Fitting a nanobody to a patch of CutA that mixes charge, proline and cysteine

The difficulty with this site is that it asks for several kinds of chemistry at once. The target is the divalent-cation tolerance protein CutA from Calditrichota, and the patch in question is mostly helical. Acidic side chains sit close to a histidine and a proline, two lysines lie toward the edges, and the chain's tail adds a cysteine and another proline. A binder has to answer the charges, cover the greasy spots and still fit. The binder here is a nanobody, a single antibody domain that makes contact mainly through three loops, CDR1, CDR2 and CDR3. Every effect reported below rests on an interface score from a structure prediction model, and the structures are computed too; nothing has been measured.

Target sequence: MQALLVYSTFPDEKSAREAARILLDKHLAACCTVTPGVRSLYHWQGKVENSEEILLTIKSALSCYPHLEDLLQKHHPYEVPEIIAHKIDLLSESYARWIESIVSEACP
Starting nanobody: EVQLVESGGGLVQAGGSLRLSCVASGIDIFLEMNAWYRQPPGNERDWVATITDERTTYADSVKGRFTVSRDNAKNTLYLQMNSLEPEDTATYYCWDVENYIWGQGTLVTVSS

This is the structural model for those sequences.
């Protein structure tokens, strides 16, 4: 199992929690962490925007990623949402086994 | 009753190609996610590829050589395997998340 860390930013906590629930209910994520109070500065239409957002941090596996992104896209309030992923090179063995135990229902 | 049946396995020389098929019965169409897994002789089952309507992803060991596709007009999932290596020798299984079922597998043997 190749563990995966996925980030997505949301305009509000309600939408972040709704997306997290969908992923968890389908066993496409083992854990979703919702972090309020983040500030995003980014280039948009020739200027730097400044927005308060919610960060959703998702622990999952590479085998789940196509389905995971499909659901994030479908249930995301933004038209062009930030969805980025990293392969987790190092994690504790017990945590890796726990992730696998959860996501294996959808991605055995 | 939902069933998946794999076919297209066989003996092939290294560098060769095979196309595996997985035909579903007892469903209208494939929904959500499907995947291919393989079990090398005497080893655990390994993930190969995942497909949805929108996206695919592959294990690093097969990326660039294997292509997964599906055709809901025929209720069939495919795995095109190119540039086969002896390490690709395994029984290949298809997986359907909607019904939580496996096929019975098709054996692929890649000789040197």
């Amino acid at each position: 199992m190749q563990a995966l860390l996925v980030y997505s930013t949301f305009p509000d906590e309600k939408s972040a929690r709704e997306a997290a629930r969908i992923l968890l209910d389908k066993h496409l994520a083992a854990c979703c962490t919702v972090t309020p109070g983040v500030r995003s500065l980014y280039h948009w239409q020739g200027k730097v925007e400044n927005s308060e957002e919610i960060l959703l941090t998702i622990k999952s596996a590479l085998s789940c990623y196509p389905h995971l992104e499909d659901l994030l896209q479908k249930h995301h309030p933004y038209e062009v949402p930030e969805i980025i992923a990293h392969k987790i090179d190092l994690l504790s063995e017990s945590y890796a086994r726990w992730i696998e135990s959860i996501v294996s229902e959808a991605c055995p | 009753e939902v069933q998946l049946v794999e076919s297209g396995g066989g003996l092939v020389q290294a560098g060769g190609s095979l196309r595996l098929s997985c035909v579903a019965s007892g469903i209208d169409i494939f929904l959500e996610m499907n995947a291919w897994y393989r079990q090398p002789p005497g080893n655990e089952r390994d993930w190969v590829a995942t497909i949805t309507d929108e996206r695919t992803t592959y294990a690093d060991s097969v990326k660039g050589r294997f292509t997964v596709s599906r055709d809901n007009a025929k209720n069939t999932l495919y795995l095109q395997m190119n540039s086969l290596e002896p390490e690709d020798t395994a029984t290949y299984y298809c997986w359907d998340v909607e019904n939580y079922i496996w096929g019975q597998g098709t054996l692929v043997t890649v000789s040197s």

Residues are numbered sequentially along each chain. In the starting complex, the binder's Glu32 and Met33 (CDR1) meet the target's His67. Thr50, Thr52, Glu54, Arg55 and Thr57 (CDR2) gather around the target's Pro66, Glu69 and Asp70. Trp95, Val97 and Tyr100 (CDR3) cover the target's tail, from Glu105 to Pro108. Framework residues Tyr37, Trp47, Asp60 and Trp102 fill in the edges. Each design below is built on the current lead, and its replacements are carried forward only if it is predicted to beat that lead.

The first design puts serine in place of Arg55. This CDR2 arginine forms salt bridges with the target's Glu69 and Asp70 and lies against Pro66. When introduced into this binder, serine in place of Arg55 is predicted to impair binding to the target, by a large margin. The model settles on no trustworthy arrangement, so there are no new contacts to read. The likely reason is charge: serine has none to offer two acidic residues.

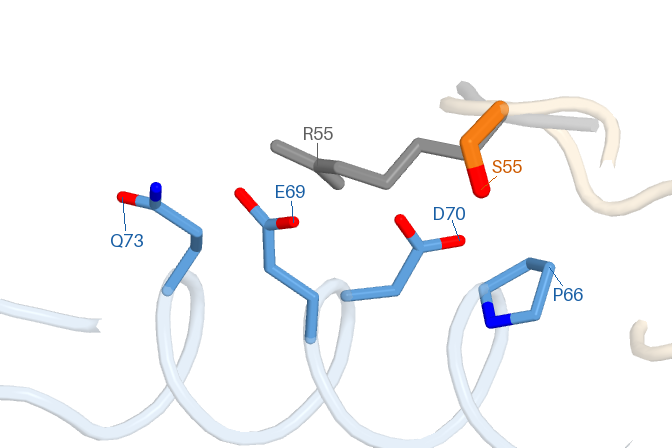
Serine in place of Arg55, laid onto the earlier design's pose, with the old side chain in gray, the new one in orange and the target's Pro66, Glu69, Asp70 and Gln73 in blue. These views use one predicted model apiece and draw its polar contacts as dashes; the description keeps to bonds found in a majority of the models.

The next design moves to CDR1, with serine in place of Glu32. The glutamate hydrogen-bonds to the target's His67 and rests against it. Binding to the target under serine in place of Glu32 is predicted to be strongly impaired. Again no reliable pose comes back. Serine is shorter and uncharged, so it probably cannot replace what glutamate does beside the histidine.

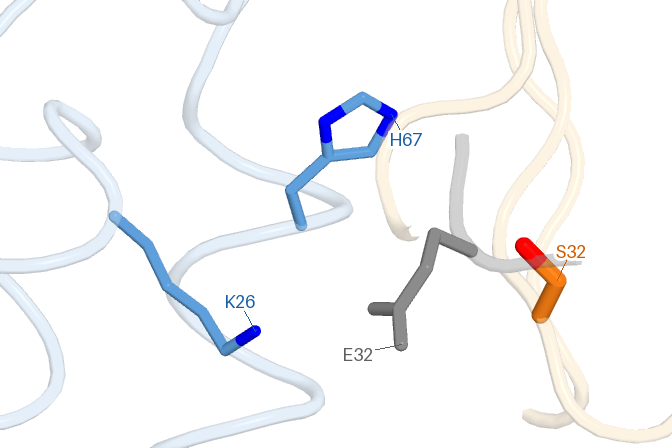
Serine in place of Glu32, with the target's Lys26 and His67.

Now four replacements together: tyrosine in place of Glu32, tyrosine in place of Asp53, lysine in place of Glu54 and methionine in place of Trp95. Glu32 holds His67, Asp53 only grazes the target's Asp70, Glu54 sits against Asp70, and Trp95 hydrogen-bonds through its side chain to the backbone of Ala106 while covering Pro108. What happens to binding with this set is that it is predicted to go down, a long way. The model gives no dependable placement. Lysine near Asp70 looks sensible on charge alone, but the four changes cannot be separated, so it is neither supported nor ruled out.

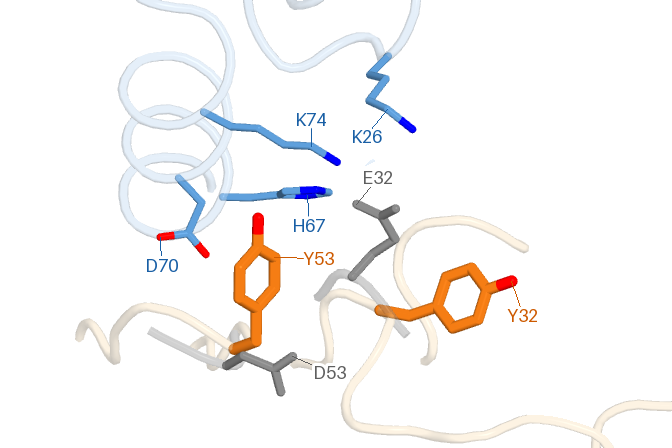
Tyrosine in place of Glu32 and of Asp53, laid onto the earlier design's pose, with the target's Lys26, His67, Asp70 and Lys74.

Next is tryptophan in place of Tyr58. This CDR2 tyrosine sits at the margin of the interface, with only a faint contact to the target's Leu62. Status of tryptophan in place of Tyr58: predicted affinity is about the same as the current lead's, so the lead stays as it is. The tryptophan makes the same faint contact with Leu62. With so little interaction there, exchanging one large aromatic ring for another probably has little to act on.

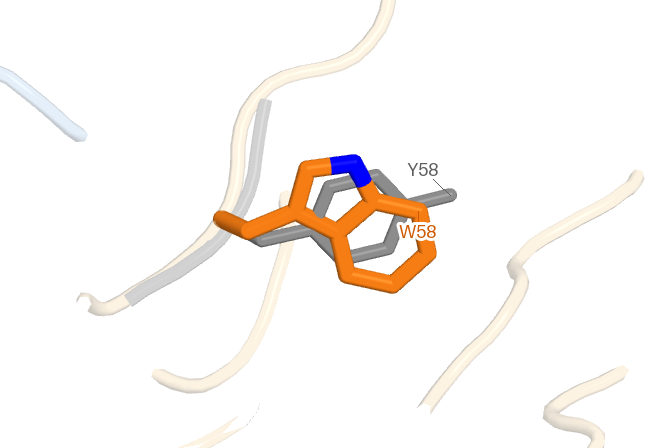
Tryptophan in place of Tyr58; no target residue is close enough to be drawn.

Another set of four follows: glutamine in place of Thr50, isoleucine in place of Thr52, glutamine in place of Glu54 and isoleucine in place of Val97. Thr50 hydrogen-bonds through its side chain to the backbone of the target's Ser63 and touches Pro66. Thr52 hydrogen-bonds to Asp70 and lies against Pro66 and His67. Glu54 is beside Asp70, and Val97 covers Ala106. The complex between the target and this variant is predicted to bind much less tightly than the current lead. No pose can be trusted. Isoleucine cannot make Thr52's hydrogen bond, which may contribute, but the blame cannot be assigned to one change.

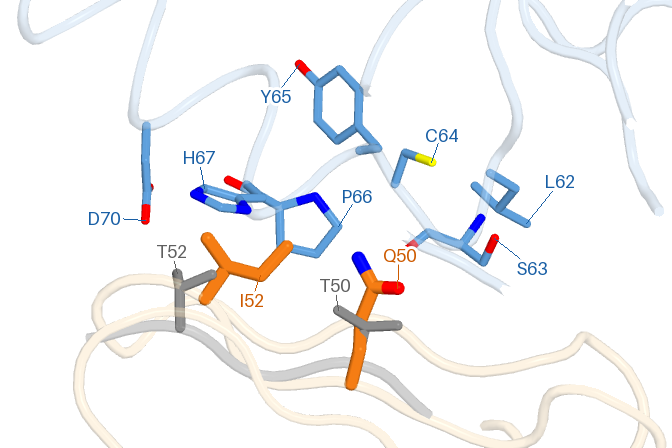
Isoleucine in place of Thr52 and glutamine in place of Thr50, laid onto the earlier design's pose, with the target's Leu62, Ser63, Cys64, Tyr65, Pro66, His67 and Asp70.

The next design combines tyrosine in place of Glu32, glutamine in place of Met33, serine in place of Thr56 and aspartate in place of Tyr58. Glu32 engages His67, Met33 lies on His67 and Cys107, and Thr56 and Tyr58 have only marginal contact with Pro66 and Leu62. When introduced into this binder, these four replacements are predicted to impair binding to the target severely. The interface is not resolved with any confidence. Two residues that meet His67 change at once, and losing glutamate's charge there is a plausible part of the cost.

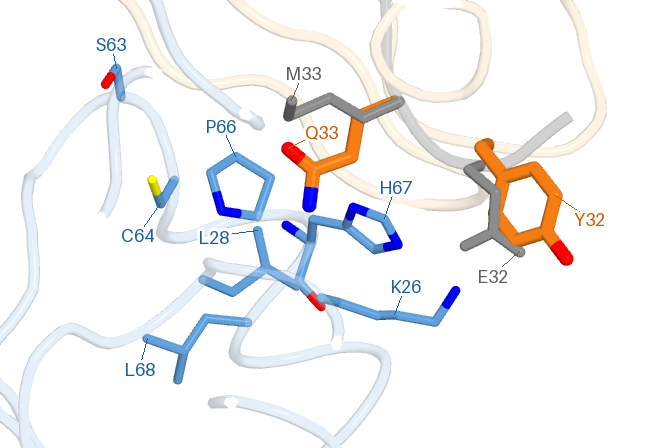
Glutamine in place of Met33 and tyrosine in place of Glu32, laid onto the earlier design's pose, with the target's Lys26, Leu28, Ser63, Cys64, Pro66, His67 and Leu68.

Then a single change, leucine in place of Thr52. The threonine, in the middle of CDR2, touches the target's Pro66 and His67 and hydrogen-bonds to Asp70. Binding to the target under leucine in place of Thr52 is predicted to be impaired, and heavily. No usable pose results. Leucine can cover greasy surface but cannot hydrogen-bond through its side chain, which probably leaves Asp70 unanswered.

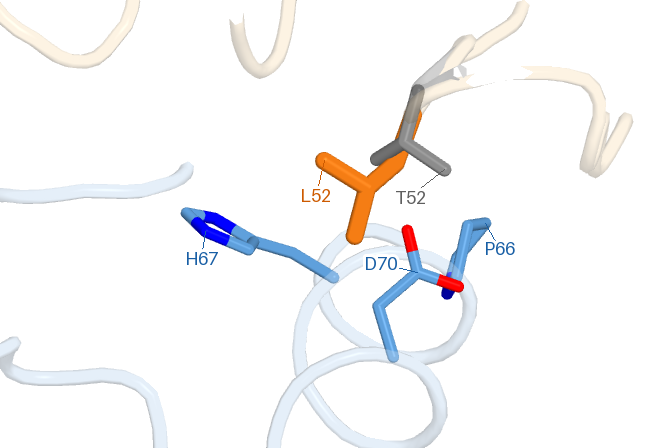
Leucine in place of Thr52, laid onto the earlier design's pose, with the target's Pro66, His67 and Asp70.

The following design has serine in place of Asp53, glutamate in place of Thr56, valine in place of Thr57 and tryptophan in place of Tyr100. Asp53 and Thr56 have slight contact with Asp70 and Pro66, Thr57 rests on Pro66, and Tyr100 in CDR3 lies against the target's Glu105. What happens to binding with this set is that it is predicted to drop sharply. The model commits to no arrangement. One candidate cause is the added glutamate, which brings negative charge to an already acidic neighborhood, but nothing here isolates it.

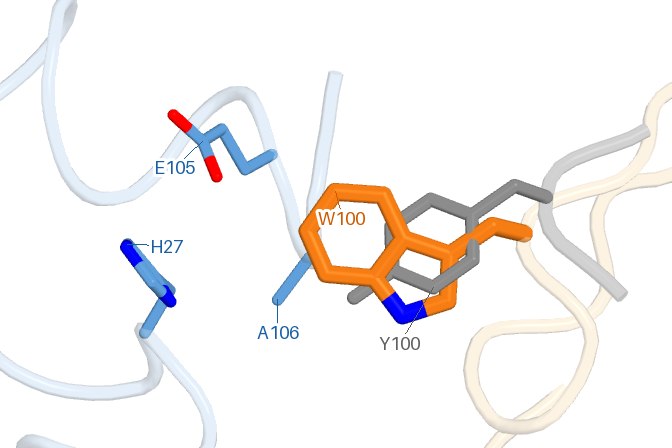
Tryptophan in place of Tyr100, with the target's His27, Glu105 and Ala106.

Next comes serine in place of Thr50, the CDR2 residue whose side chain hydrogen-bonds to the backbone of the target's Ser63 and which also touches Pro66. Status of serine in place of Thr50: predicted affinity is improved over the current lead, so Ser50 is carried forward. Serine keeps both contacts, while the neighboring Met33 picks up Cys64 and lets go of Cys107. Serine is threonine without the methyl group, so the likely benefit is the same hydrogen bond in less space.

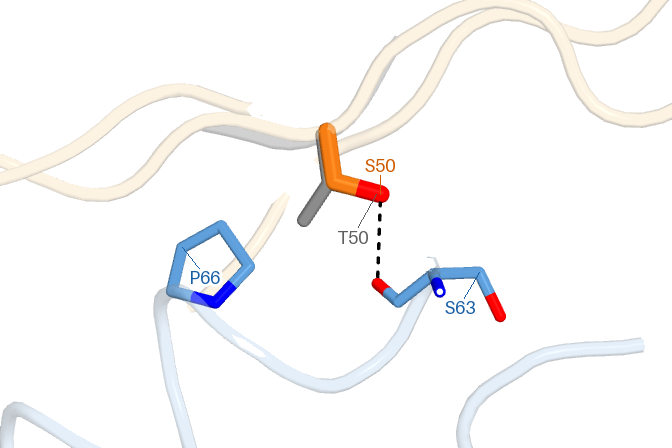
Serine in place of Thr50, with the target's Ser63 and Pro66.

On that new lead, four changes are made: asparagine in place of Ser50, isoleucine in place of Thr52, glutamate in place of Arg55 and glutamine in place of Tyr100. Ser50 holds the Ser63 backbone, Thr52 and Arg55 answer the acidic pair Glu69 and Asp70, and Tyr100 sits against Glu105. The complex between the target and this variant is predicted to bind far less tightly than the current lead. No contacts can be read from it. Glutamate at position 55 would set negative charge against negative charge, a likely but unproven contributor.

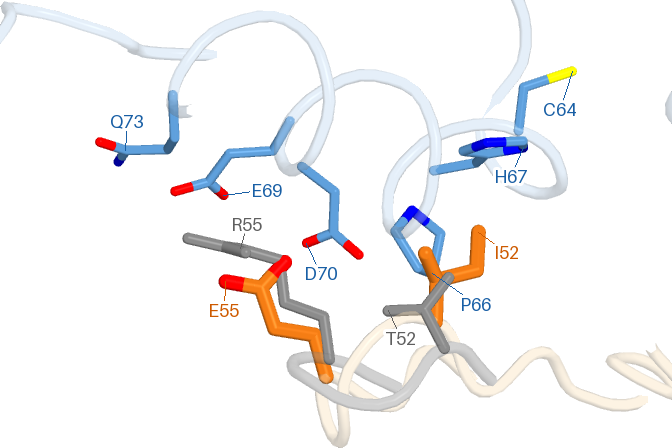
Isoleucine in place of Thr52 and glutamate in place of Arg55, laid onto the earlier design's pose, with the target's Cys64, Pro66, His67, Glu69, Asp70 and Gln73.

Another group: threonine in place of Asp28, aspartate in place of Thr52, glycine in place of Arg55 and threonine in place of Tyr100. Asp28, in CDR1, has no steady contact with the target; the other three have the roles just described. When introduced into this binder, this group is predicted to impair binding to the target by a wide margin. The pose is unreliable. Aspartate facing Asp70 and the loss of arginine's charge both point the wrong way electrostatically, though their shares are unknown.

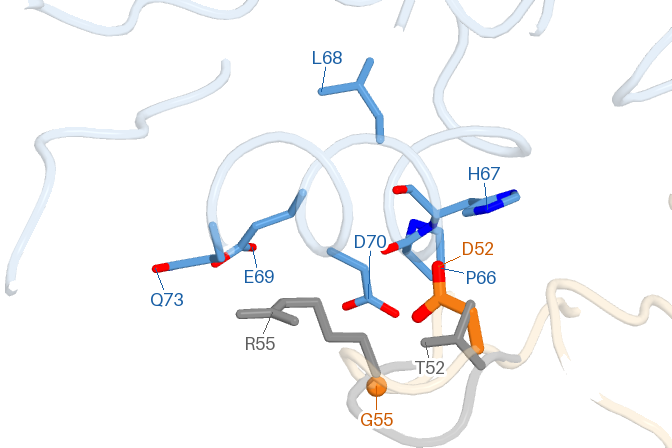
Aspartate in place of Thr52 and glycine in place of Arg55, laid onto the earlier design's pose, with the target's Pro66, His67, Leu68, Glu69, Asp70 and Gln73.

The next design has threonine in place of Trp95. This CDR3 tryptophan covers the target's Pro108, and its side chain hydrogen-bonds to the backbone of Ala106. Binding to the target under threonine in place of Trp95 is predicted to be greatly impaired. The model finds no convincing pose. Threonine is much smaller and has no aromatic ring, so it probably leaves the proline uncovered.

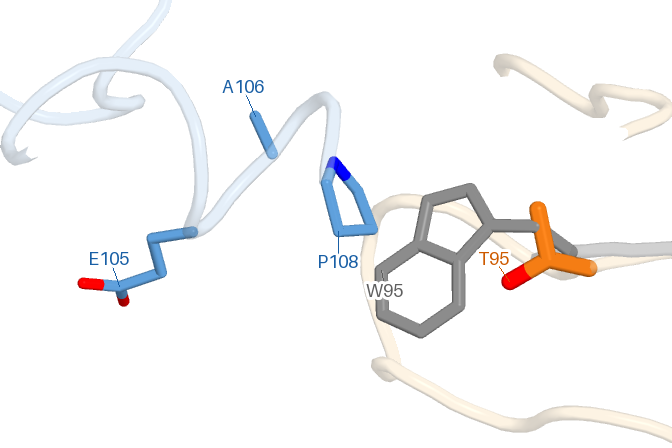
Threonine in place of Trp95, laid onto the earlier design's pose, with the target's Glu105, Ala106 and Pro108.

Four more arrive together: tyrosine in place of Met33, isoleucine in place of Thr52, valine in place of Arg55 and phenylalanine in place of Val97. In the current lead Met33 nestles among Cys64, Pro66 and His67, Thr52 and Arg55 serve the acidic pair, and Val97 touches Ala106. What happens to binding with these is that it is predicted to fall steeply. No pose is dependable. Two of the changes swap polar or charged groups for greasy ones near Asp70, a reasonable suspicion rather than a demonstrated cause.

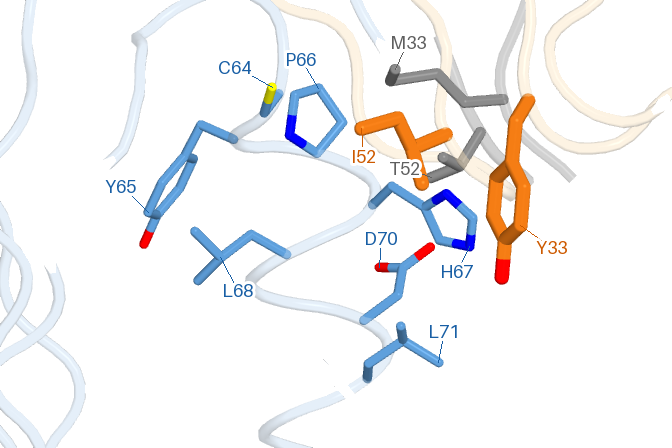
Tyrosine in place of Met33 and isoleucine in place of Thr52, laid onto the earlier design's pose, with the target's Cys64, Tyr65, Pro66, His67, Leu68, Asp70 and Leu71.

Next, tyrosine in place of Thr57, a CDR2 residue that rests on the target's Pro66. Status of tyrosine in place of Thr57: predicted affinity is much diminished versus the current lead. This time the pose is readable. The tyrosine reaches Tyr65, Pro66 and Glu69 and hydrogen-bonds to Glu69, but Ser50 loses its bond to the Ser63 backbone, Glu32 loses a salt bridge with Lys26, and Met33 leaves Cys64. The bulky ring seems to win its own contacts at its neighbors' expense.

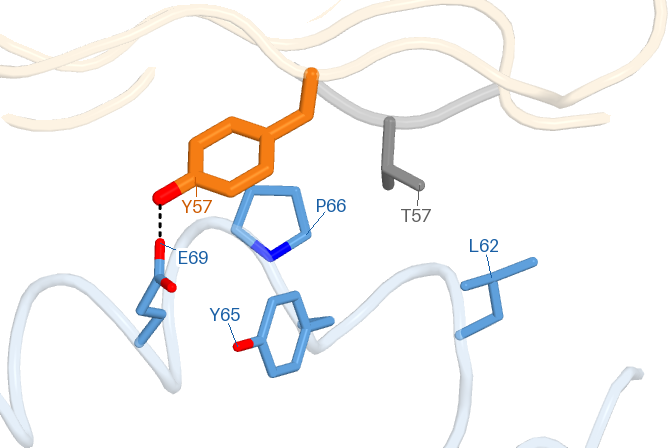
Tyrosine in place of Thr57, with the target's Leu62, Tyr65, Pro66 and Glu69.

Then methionine in place of Ser50, the residue holding the Ser63 backbone and touching Pro66. The complex between the target and the variant with methionine in place of Ser50 is predicted to bind far less tightly than the current lead. No trustworthy pose is returned. Methionine is larger and has no hydroxyl, so it probably loses both the fit and the hydrogen bond.

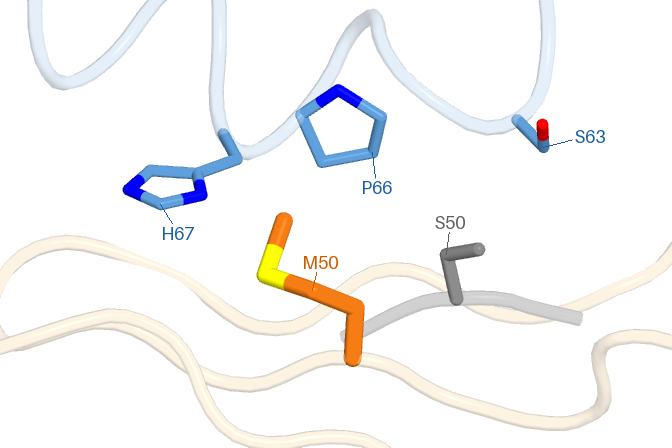
Methionine in place of Ser50, with the target's Ser63, Pro66 and His67.

In CDR3, the next design has lysine in place of Tyr100, which lies against the target's Glu105. When introduced into this binder, lysine in place of Tyr100 is predicted to improve binding to the target, and Lys100 joins Ser50 in the lead. Lysine stays against Glu105 and adds a salt bridge to it, although Glu32's salt bridge with Lys26 disappears. Opposite charges meeting at Glu105 are the likely reason for the gain.

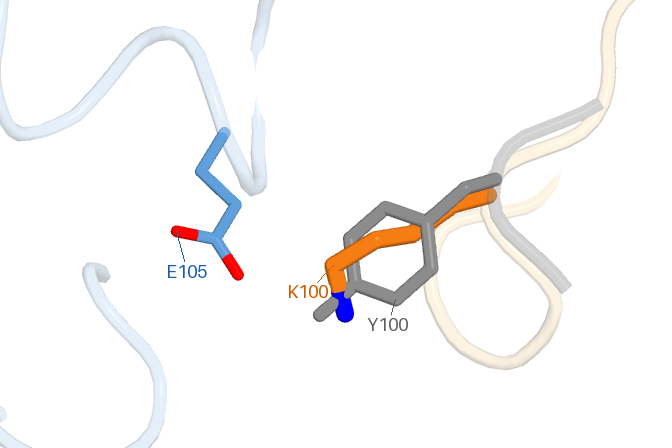
Lysine in place of Tyr100, with the target's Glu105.

On this lead, serine is put in place of Arg55, which still pairs with Glu69 and Asp70 and touches Pro66. Binding to the target under serine in place of Arg55 is predicted to be impaired, clearly but not drastically. Here the pose holds, and Ser55 hydrogen-bonds to Glu69. One hydrogen bond is probably a partial substitute for two salt bridges.

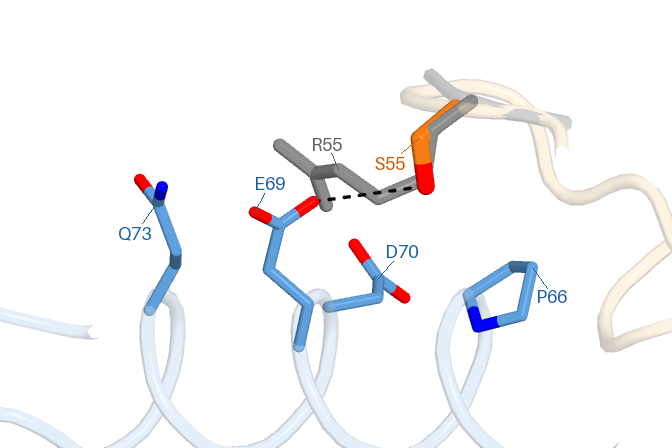
Serine in place of Arg55, with the target's Pro66, Glu69, Asp70 and Gln73.

Another set: tyrosine in place of Glu32, serine in place of Met33, aspartate in place of Thr52 and glycine in place of Arg55. These residues meet His67, the Cys64 and Pro66 area, and the acidic pair. What happens to binding with this set is that it is predicted to go down dramatically. There is no reliable pose. The set makes the binder's face toward Asp70 more negative, which probably hurts, but the individual effects stay tangled.

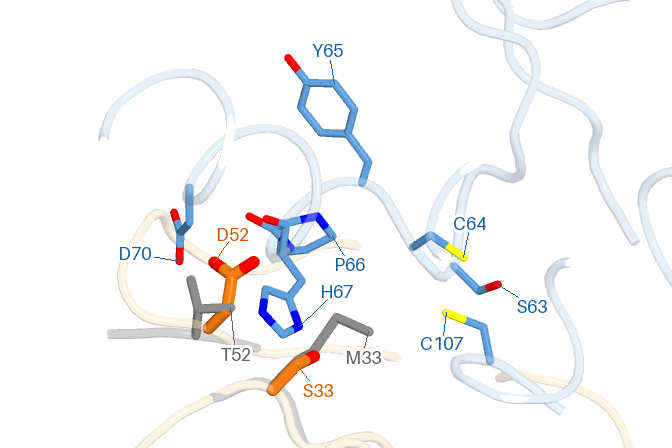
Aspartate in place of Thr52 and serine in place of Met33, laid onto the earlier design's pose, with the target's Ser63, Cys64, Tyr65, Pro66, His67, Asp70 and Cys107.

The next design has glutamine in place of Leu31, valine in place of Glu54, serine in place of Arg55 and serine in place of Thr57. Leu31, in CDR1, has no steady contact; Glu54 lies beside Asp70, Arg55 bridges to Glu69 and Asp70, and Thr57 touches Pro66. Status of this set: predicted affinity is improved over the current lead, and all four are carried forward. Val54 now lies on Glu69 and Asp70, Ser55 hydrogen-bonds to Glu69, and Ser57 touches Leu62 and Pro66 while its side chain hydrogen-bonds to the Leu62 backbone. Glu32 again pairs with Lys26, and Thr52 trades its bond to Asp70 for one to the Pro66 backbone. Removing Glu54's negative charge from an acidic area may help, but the gain belongs to the set. Serine at 55 lowered the prediction when tried alone, so its partners presumably more than compensate.

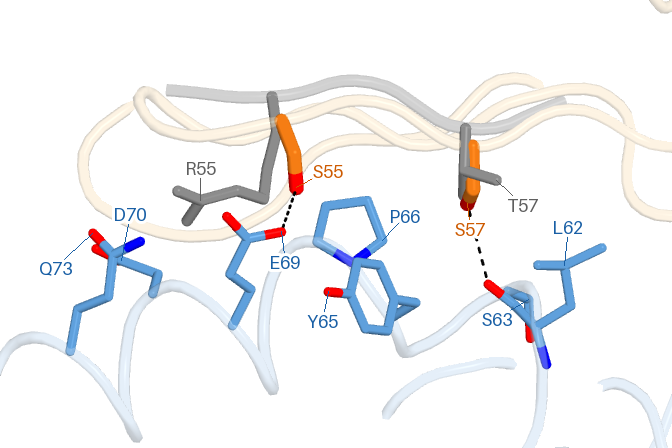
Serine in place of Arg55 and of Thr57, with the target's Leu62, Ser63, Tyr65, Pro66, Glu69, Asp70 and Gln73.

That completes the series, and this last design is the overall best. It carries Gln31, Ser50, Val54, Ser55, Ser57 and Lys100, and is predicted to bind far better than the starting nanobody, with a confidently modelled interface.

Final nanobody: EVQLVESGGGLVQAGGSLRLSCVASGIDIFQEMNAWYRQPPGNERDWVASITDVSTSYADSVKGRFTVSRDNAKNTLYLQMNSLEPEDTATYYCWDVENKIWGQGTLVTVSS

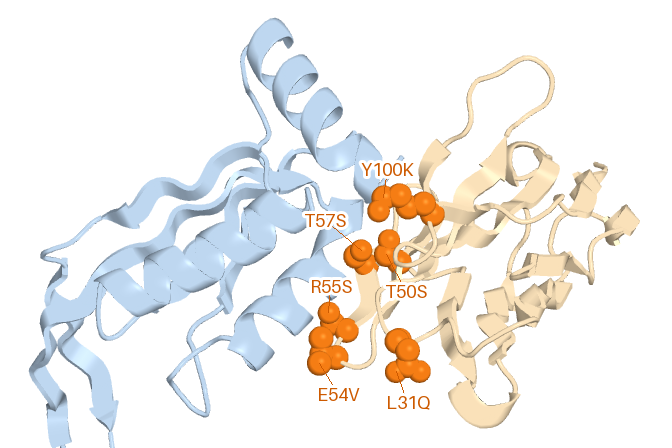
The whole final complex, with the target in pale blue, the binder in pale orange and the side chains that differ from the start as orange spheres.

What does this target want from a binder? The predictions favor a small hydroxyl residue at position 50, serine over threonine, to reach the Ser63 backbone; methionine fails there alone, and glutamine and asparagine fail only in company. Position 52 favors threonine, which can hydrogen-bond to Asp70 or the Pro66 backbone. Leucine fails alone, while isoleucine and aspartate were never isolated. Position 32 favors glutamate, facing His67 and Lys26, and position 95 favors tryptophan over Ala106 and Pro108. Position 100 favors lysine, opposite Glu105.

The acidic pair Glu69 and Asp70 needs more care. With the rest of the loop unchanged, arginine at 55 is favored over serine. Serine is part of the best design only alongside Gln31, Val54 and Ser57, so those four are best treated as a package. Position 57 favors something small, since tyrosine there disturbs its neighbors. Position 58 tolerates tryptophan and looks like a poor place to seek gains. Met33 and Val97 were changed only within failing groups, so keeping them is the cautious choice, and the contacts from Tyr37, Trp47, Asp60 and Trp102 were never tested. Above all, the predictions advise against bulk at 50 and 57, against giving up hydrogen bonding at 52, and, more tentatively, against adding negative charge near Glu69 and Asp70.